# Changing a minibinder at its interface with single-stranded DNA-binding protein

The target is single-stranded DNA-binding protein.

Target sequence: MNALKNKVQLIGNLGQDPEIVNMDNGNKLAKFSIATTETYKNAQGERVDDTQWHNVVAWGKTAEIVENYLTKGKQVAVEGKLTHRSYETKEGEKRYITEVRCNELLMLGK

Starting binder: GRDELESMLRSYRRYARAGDARKALFIAQVFVDEVEDLEAEDIRAVRRALKELLDAGIVLPPSAGHFREAYRRLSLREELRQ

Folding the sequences together gives this model.
Amino acid sequence: MNALKNKVQLIGNLGQDPEIVNMDNGNKLAKFSIATTETYKNAQGERVDDTQWHNVVAWGKTAEIVENYLTKGKQVAVEGKLTHRSYETKEGEKRYITEVRCNELLMLGK
Amino acid sequence: GRDELESMLRSYRRYARAGDARKALFIAQVFVDEVEDLEAEDIRAVRRALKELLDAGIVLPPSAGHFREAYRRLSLREELRQ
């Protein structure tokens, strides 16, 4: 149930404007990606950026916040859970998808 | 829950008929995730609704694999309930 079994917190910046879907029951879905970037030094002493991309899905009131306030480049903190799924393409190849189901969202910066 | 999943299937039909393949795909992707949290007593009803969607021939090609995976998961869970 709560929270420690499957809990993710990410802080990053949106890669593009969110996609919004309005459901026929009045509920709302939002999808966006966020980039998390960490800088480290490699074996040669050079600074290297390691950027990871995370897909995030939000429902309801959180999706409304995303629709109204989040645009490309915006910095956010997301708390939620990981979801994993696979599916098979028409050609029979298996594909894997990992997403964060957003529980809480906090806009950062100005 | 069951009500949200059935709403997703109805909304999928609407976006697919309108030719909005990207929004339709988004719904299919979310649907696959949401079946995991479905209550045991609702599995059969949602599986039936998904079967009706698949049989109607309106599933756009990019969405098909996601819905087939959801159907597989629902079918497995229904078998394990026995």

All structures and binding outcomes here are computed predictions, and none has been measured in an experiment.

## The helices facing target Arg85, Tyr87 and Asn25

The first mutant combines Met8Leu in binder helix 1 with Gln29Glu in helix 2, and is predicted to be advantageous. Leu8 rests against target Met23 and Trp59, as the methionine does. Binder Gln29 hydrogen-bonds to target Lys31 and Arg85, whereas Glu29 forms salt bridges with both, although it lies near the negative target Glu99. Charge pairing is a plausible source of the gain, but the two changes are not tested separately. Both enter the baseline, the best design so far, from which each new mutant is made.

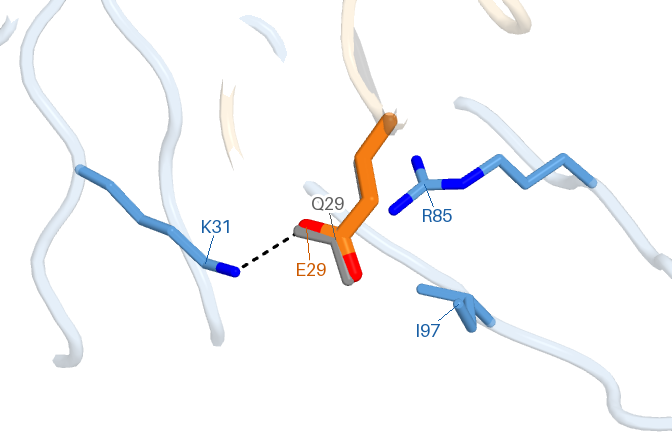
Gln29Glu beside target Lys31, Arg85 and Ile97, with the old side chain in gray, the new one in orange and target residues in blue. Throughout, dashed lines are the polar contacts of just the one model drawn; the text goes by what most predictions agree on, which may be fewer bonds.

His66Leu, in helix 4, is predicted to be tolerated, with no real difference from the baseline. Histidine and leucine both lie against target Tyr87, so the nonpolar side chain seems simply to replace one contact with an equivalent one. The baseline keeps His66.

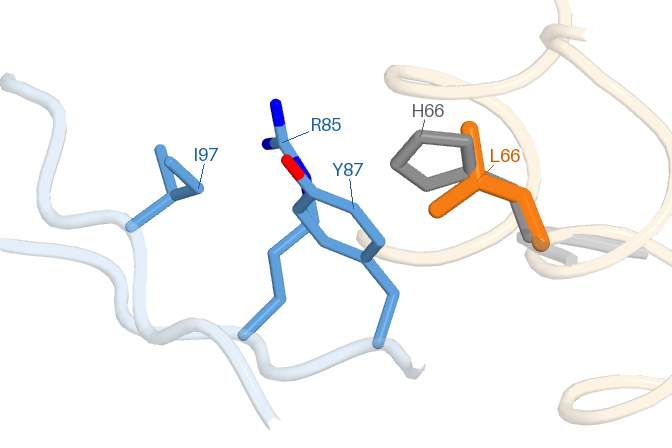
His66Leu with target Arg85, Tyr87 and Ile97.

Pairing Ser7Asn in helix 1 with Gly65Trp in helix 4 is predicted to be damaging. Binder Ser7 hydrogen-bonds to target Asp24 and Asn25, while Asn7 engages only Asn25. Trp65 lies against target Ser86 and Tyr87, in a region the glycine hardly reaches. Elsewhere, the salt bridge to target Asp24 passes from binder Arg10 to Arg14, and binder Val32 loses contact with target Arg85. The added bulk may shift the fit, though either change could be responsible, and neither is kept.

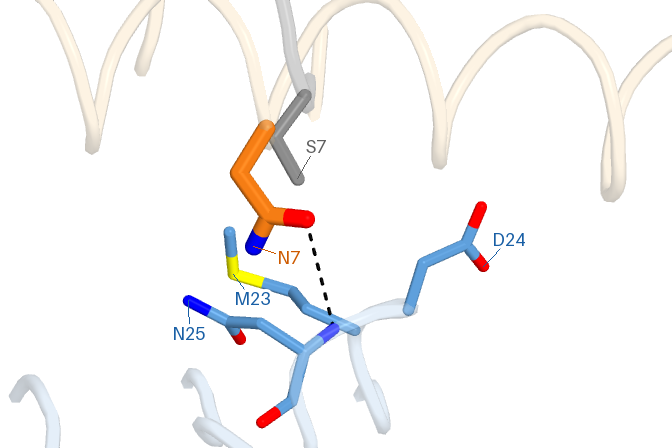
Ser7Asn with target Met23, Asp24 and Asn25.

## Along helix 2, from target Glu19 to His84

The mutant carrying Lys23Tyr in helix 2 and Arg73Leu in helix 4 is predicted to be severely damaging. In the baseline, Lys23 hydrogen-bonds to the backbone of target Ile20 and leans on target Val21, while binder Arg73 only grazes target Ser86. The mutant cannot be placed reliably on the target, so its contacts are unknown. Losing the better-connected lysine is the likelier cause, but that is an inference. Both changes are dropped.

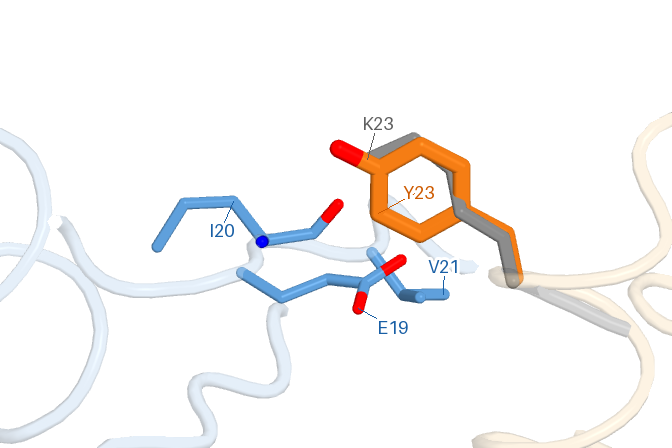
Lys23Tyr, overlaid on the baseline's pose, with target Glu19, Ile20 and Val21.

Arg22Asn and Glu34Met, both in helix 2, are together predicted to be damaging. Binder Arg22 forms a salt bridge with target Glu19, which the shorter, neutral asparagine scarcely reaches. Met34 keeps the glutamate's contact with target Trp59 but cannot replace its salt bridge to target Arg101. Binder Asp37 pairs with that arginine instead, apparently without making up for the lost interactions. The baseline stands.

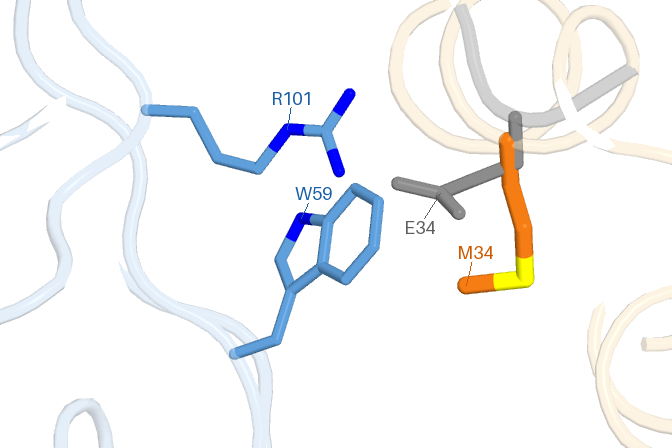
Glu34Met with target Trp59 and Arg101.

On the same helix, Val32Leu with Glu36Arg is predicted to be advantageous. Leu32 keeps the valine's contact with target Arg85. Binder Glu36 has no stable partner on the target, whereas the long Arg36 side chain donates a hydrogen bond to the backbone of target His84. Binder Asp33 meanwhile loses its packing and salt bridge with target Arg85. The new hydrogen bond, the larger nonpolar side chain or both may outweigh that loss. Both changes join the baseline.

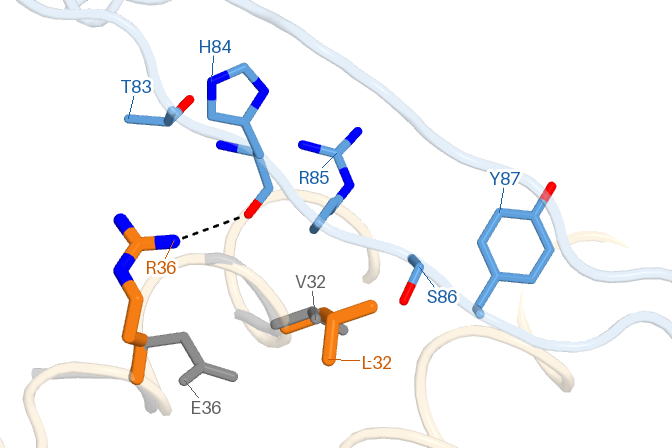
Val32Leu and Glu36Arg along the target stretch from Thr83 to Tyr87.

## Target Tyr87, Trp59 and the Asp24 loop

Made on this updated baseline, His66Leu is predicted to be advantageous and is carried forward. The side chain again meets target Tyr87 both before and after the change, so that contact alone does not explain the gain. Among several shifts elsewhere, binder Lys23 gains a salt bridge with target Glu19, and binder Glu29 trades packing against target Arg85 for a backbone hydrogen bond. Only Leu32 and Arg36 distinguish this mutant from the earlier His66Leu mutant, which suggests that they create a setting where the leucine is useful. A neutral change can be worth revisiting once the design around it differs.

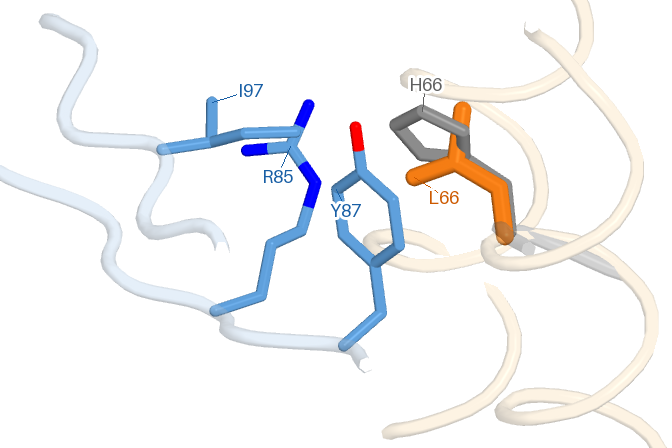
His66Leu with target Arg85, Tyr87 and Ile97.

Glu34Val, in helix 2, is predicted to be tolerated but brings no gain. Valine still touches target Trp59 and gives up the salt bridge to target Arg101. The hydrogen bond from binder Arg36 to target His84, absent from the current baseline's model, reappears. The lost salt bridge therefore looks dispensable, or at least easy to offset. Glu34 stays.

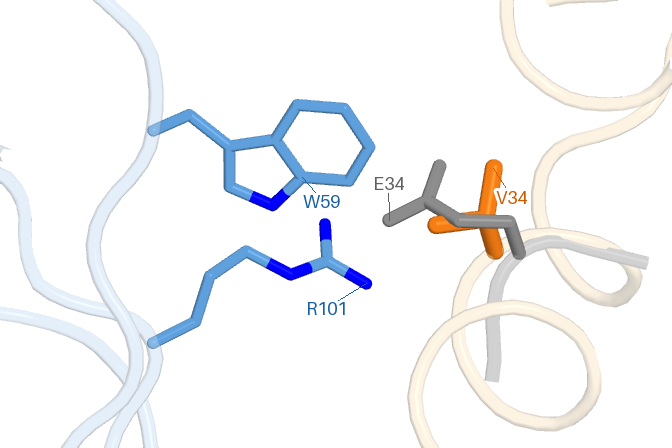
Glu34Val with target Trp59 and Arg101.

In helix 1, the single change Ser11His is predicted to be severely damaging. Serine hydrogen-bonds to the backbone of target Asp24. Histidine keeps that bond, adds others to target Asn22 and Asp24, and presses against target Met23. Its neighbors lose out, however: binder Ser7 gives up its packing and backbone bond with target Asn25, and binder Arg14 its bond to the backbone of target Asn22. The ring may crowd this part of the interface, although the contacts do not fully explain so large a setback. The baseline retains Ser11.

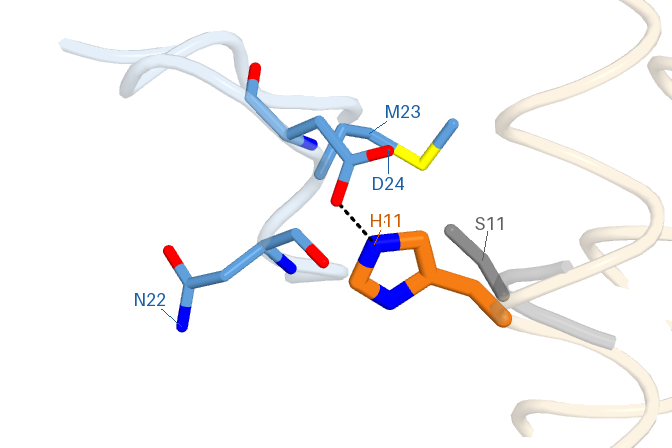
Ser11His with target Asn22, Met23 and Asp24.

## The strand carrying target Thr83 and Arg85

Asp33Trp, in helix 2, is predicted to be damaging and is not adopted. In the current baseline Asp33 touches target Arg85, and tryptophan extends that contact to target Thr83. Further away, binder Ser7 exchanges a hydrogen bond to the backbone of target Asn25 for one to Asp24, and binder Glu34 gains one to target Trp59. A bulky, rigid ring may be a poor match for this polar patch despite covering more of it.

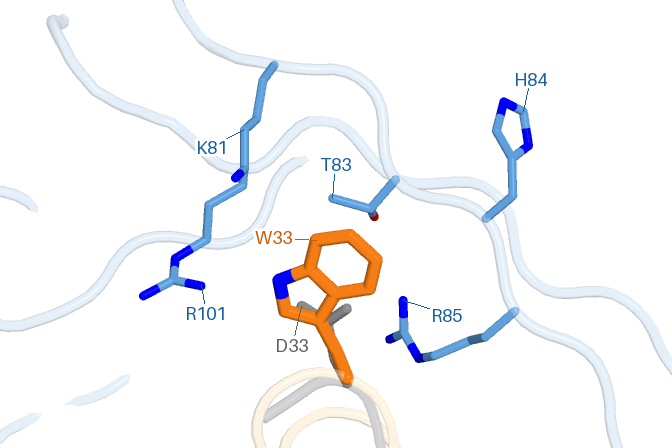
Asp33Trp with target Lys81, Thr83, His84, Arg85 and Arg101.

At the same position, Asp33Glu is predicted to be advantageous and becomes part of the baseline. Glutamate also spans target Thr83 and Arg85, and binder Arg36 regains its bond to the backbone of target His84. Since glutamate and tryptophan touch the same residues with opposite outcomes, reach alone cannot be the reason. Glutamate probably suits the site because it adds length while staying flexible and negative beside a positive arginine, even though no salt bridge is modelled.

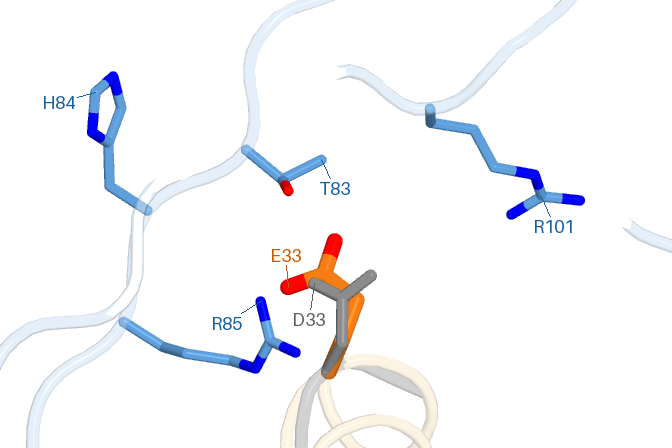
Asp33Glu with target Thr83, His84, Arg85 and Arg101.

## Helices 1 and 4 and the patch around target Val21

Tyr15Leu, in helix 1, is predicted to be tolerated, leaving the design about level with the baseline. Tyrosine lies on target Val21 and hydrogen-bonds to the backbone of target Asn22, while leucine only brushes Val21. Target Glu19 loses both its salt bridge with binder Lys23 and its unfavorable closeness to binder Asp20, effects that may cancel. The tyrosine's contacts appear to matter little, but with nothing gained, Tyr15 remains.

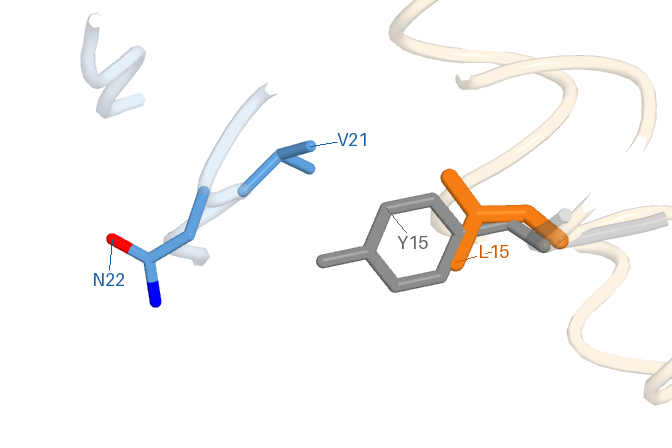
Tyr15Leu with target Val21 and Asn22.

Introducing Leu66Trp and Arg68Tyr together in helix 4 is predicted to be severely damaging. In the baseline, Leu66 sits against target Tyr87 and binder Arg68 against target Lys90. No trustworthy arrangement emerges for the mutant complex. The aromatic rings may be too bulky to fit here, but the harm cannot be assigned to either one, and both are discarded.

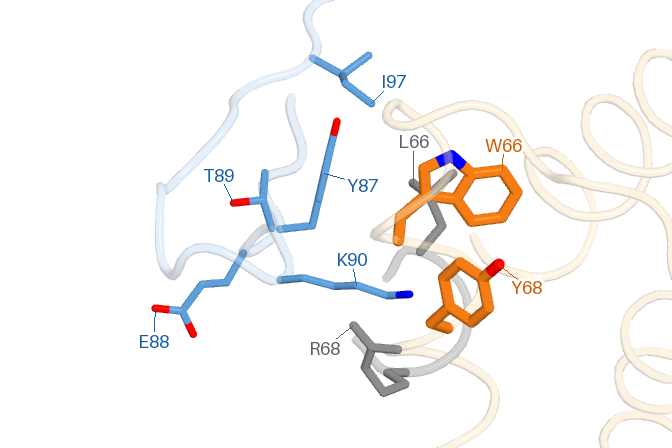
Leu66Trp and Arg68Tyr with target Tyr87, Glu88, Thr89, Lys90 and Ile97.

Further along helix 4, Arg73Gln is predicted to be tolerated, with essentially no effect. Arginine now hydrogen-bonds to the backbone of target Ser86, and the shorter glutamine makes no lasting contact with the target. That bond therefore seems to contribute little. Arg73 stays in the baseline.

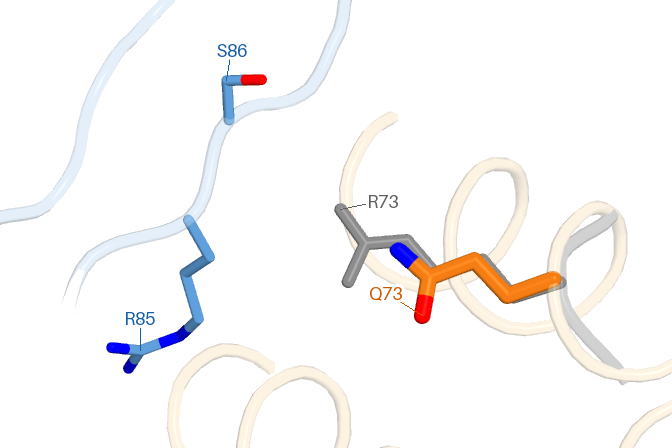
Arg73Gln with target Arg85 and Ser86.

The helix 1 mutant with Glu4Asp and Tyr15Phe is predicted to be tolerated, on a par with the baseline. Asp4 keeps the glutamate's contact with target Trp59 and adds hydrogen bonds to target Asn25 and Asn27. Phe15, lacking the tyrosine hydroxyl, loses the bond to target Asn22 and most of the contact with Val21. Binder Ser11 also loses its bond to target Asp24. Gains and losses may balance, or all may be minor, and neither change is kept.

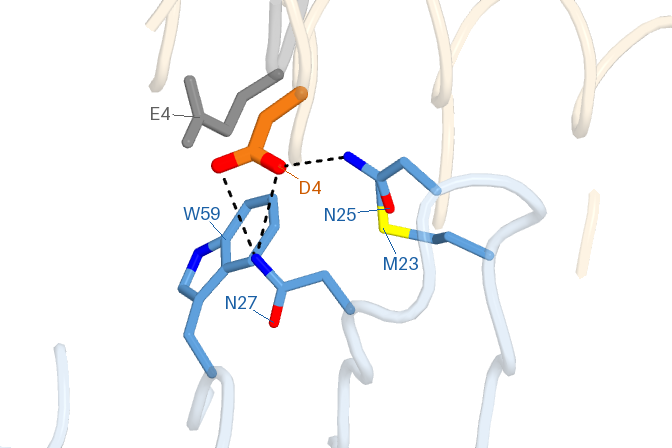
Glu4Asp with target Met23, Asn25, Asn27 and Trp59.

Combining Leu8Trp in helix 1 with Ile27Gly in helix 2 is predicted to be severely damaging. In the baseline, Leu8 covers target Met23 and Trp59, and binder Ile27 covers target Val21. The mutant's position on the target is too uncertain to give contacts. Tryptophan could overfill its site, while glycine removes a nonpolar side chain and tends to destabilize helices. Either could account for the result, and the baseline is unchanged.

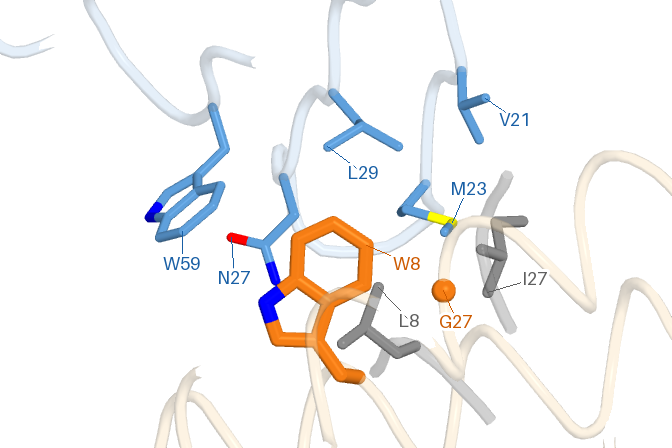
Leu8Trp and Ile27Gly with target Val21, Met23, Asn27, Leu29 and Trp59.

## The whole interface

The best design overall carries Met8Leu, Gln29Glu, Val32Leu, Asp33Glu, Glu36Arg and His66Leu. It is predicted to be far better than the starting binder, and its interface is modelled with confidence.

Final binder: GRDELESLLRSYRRYARAGDARKALFIAEVFLEEVRDLEAEDIRAVRRALKELLDAGIVLPPSAGLFREAYRRLSLREELRQ

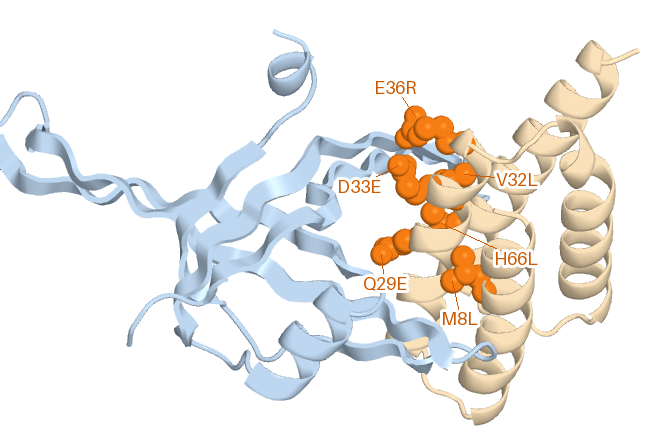
The final complex, with the target in pale blue, the binder in pale orange and the side chains that differ from the start as orange spheres.

The predictions favor a binder that covers the target's nonpolar patch of Val21, Met23, Leu29, Val57 and Trp59. Binder Leu8, Phe26, Ile27 and Val30 do this, although Phe26 and Val30 are never varied. Along the target strand from Thr83 to Tyr87, the favored binder residues are leucines at 32 and 66, an arginine at 36 that can reach the backbone, and glutamates at 29 and 33, near the positive target Lys31 and Arg85. The predictions also support keeping a small side chain at binder position 11 and, less directly, positive ones at 22 and 23 opposite target Glu19. Binder positions 4, 15, 34 and 73 allow some variation.

They disfavor histidine at binder position 11 and tryptophan at 33, even though both add contacts. Every paired change that puts an aromatic ring in place of a nonaromatic residue is also predicted to be damaging, though the ring's own share is unknown. Against this target, the predictions favor modest adjustments of length and charge over added bulk.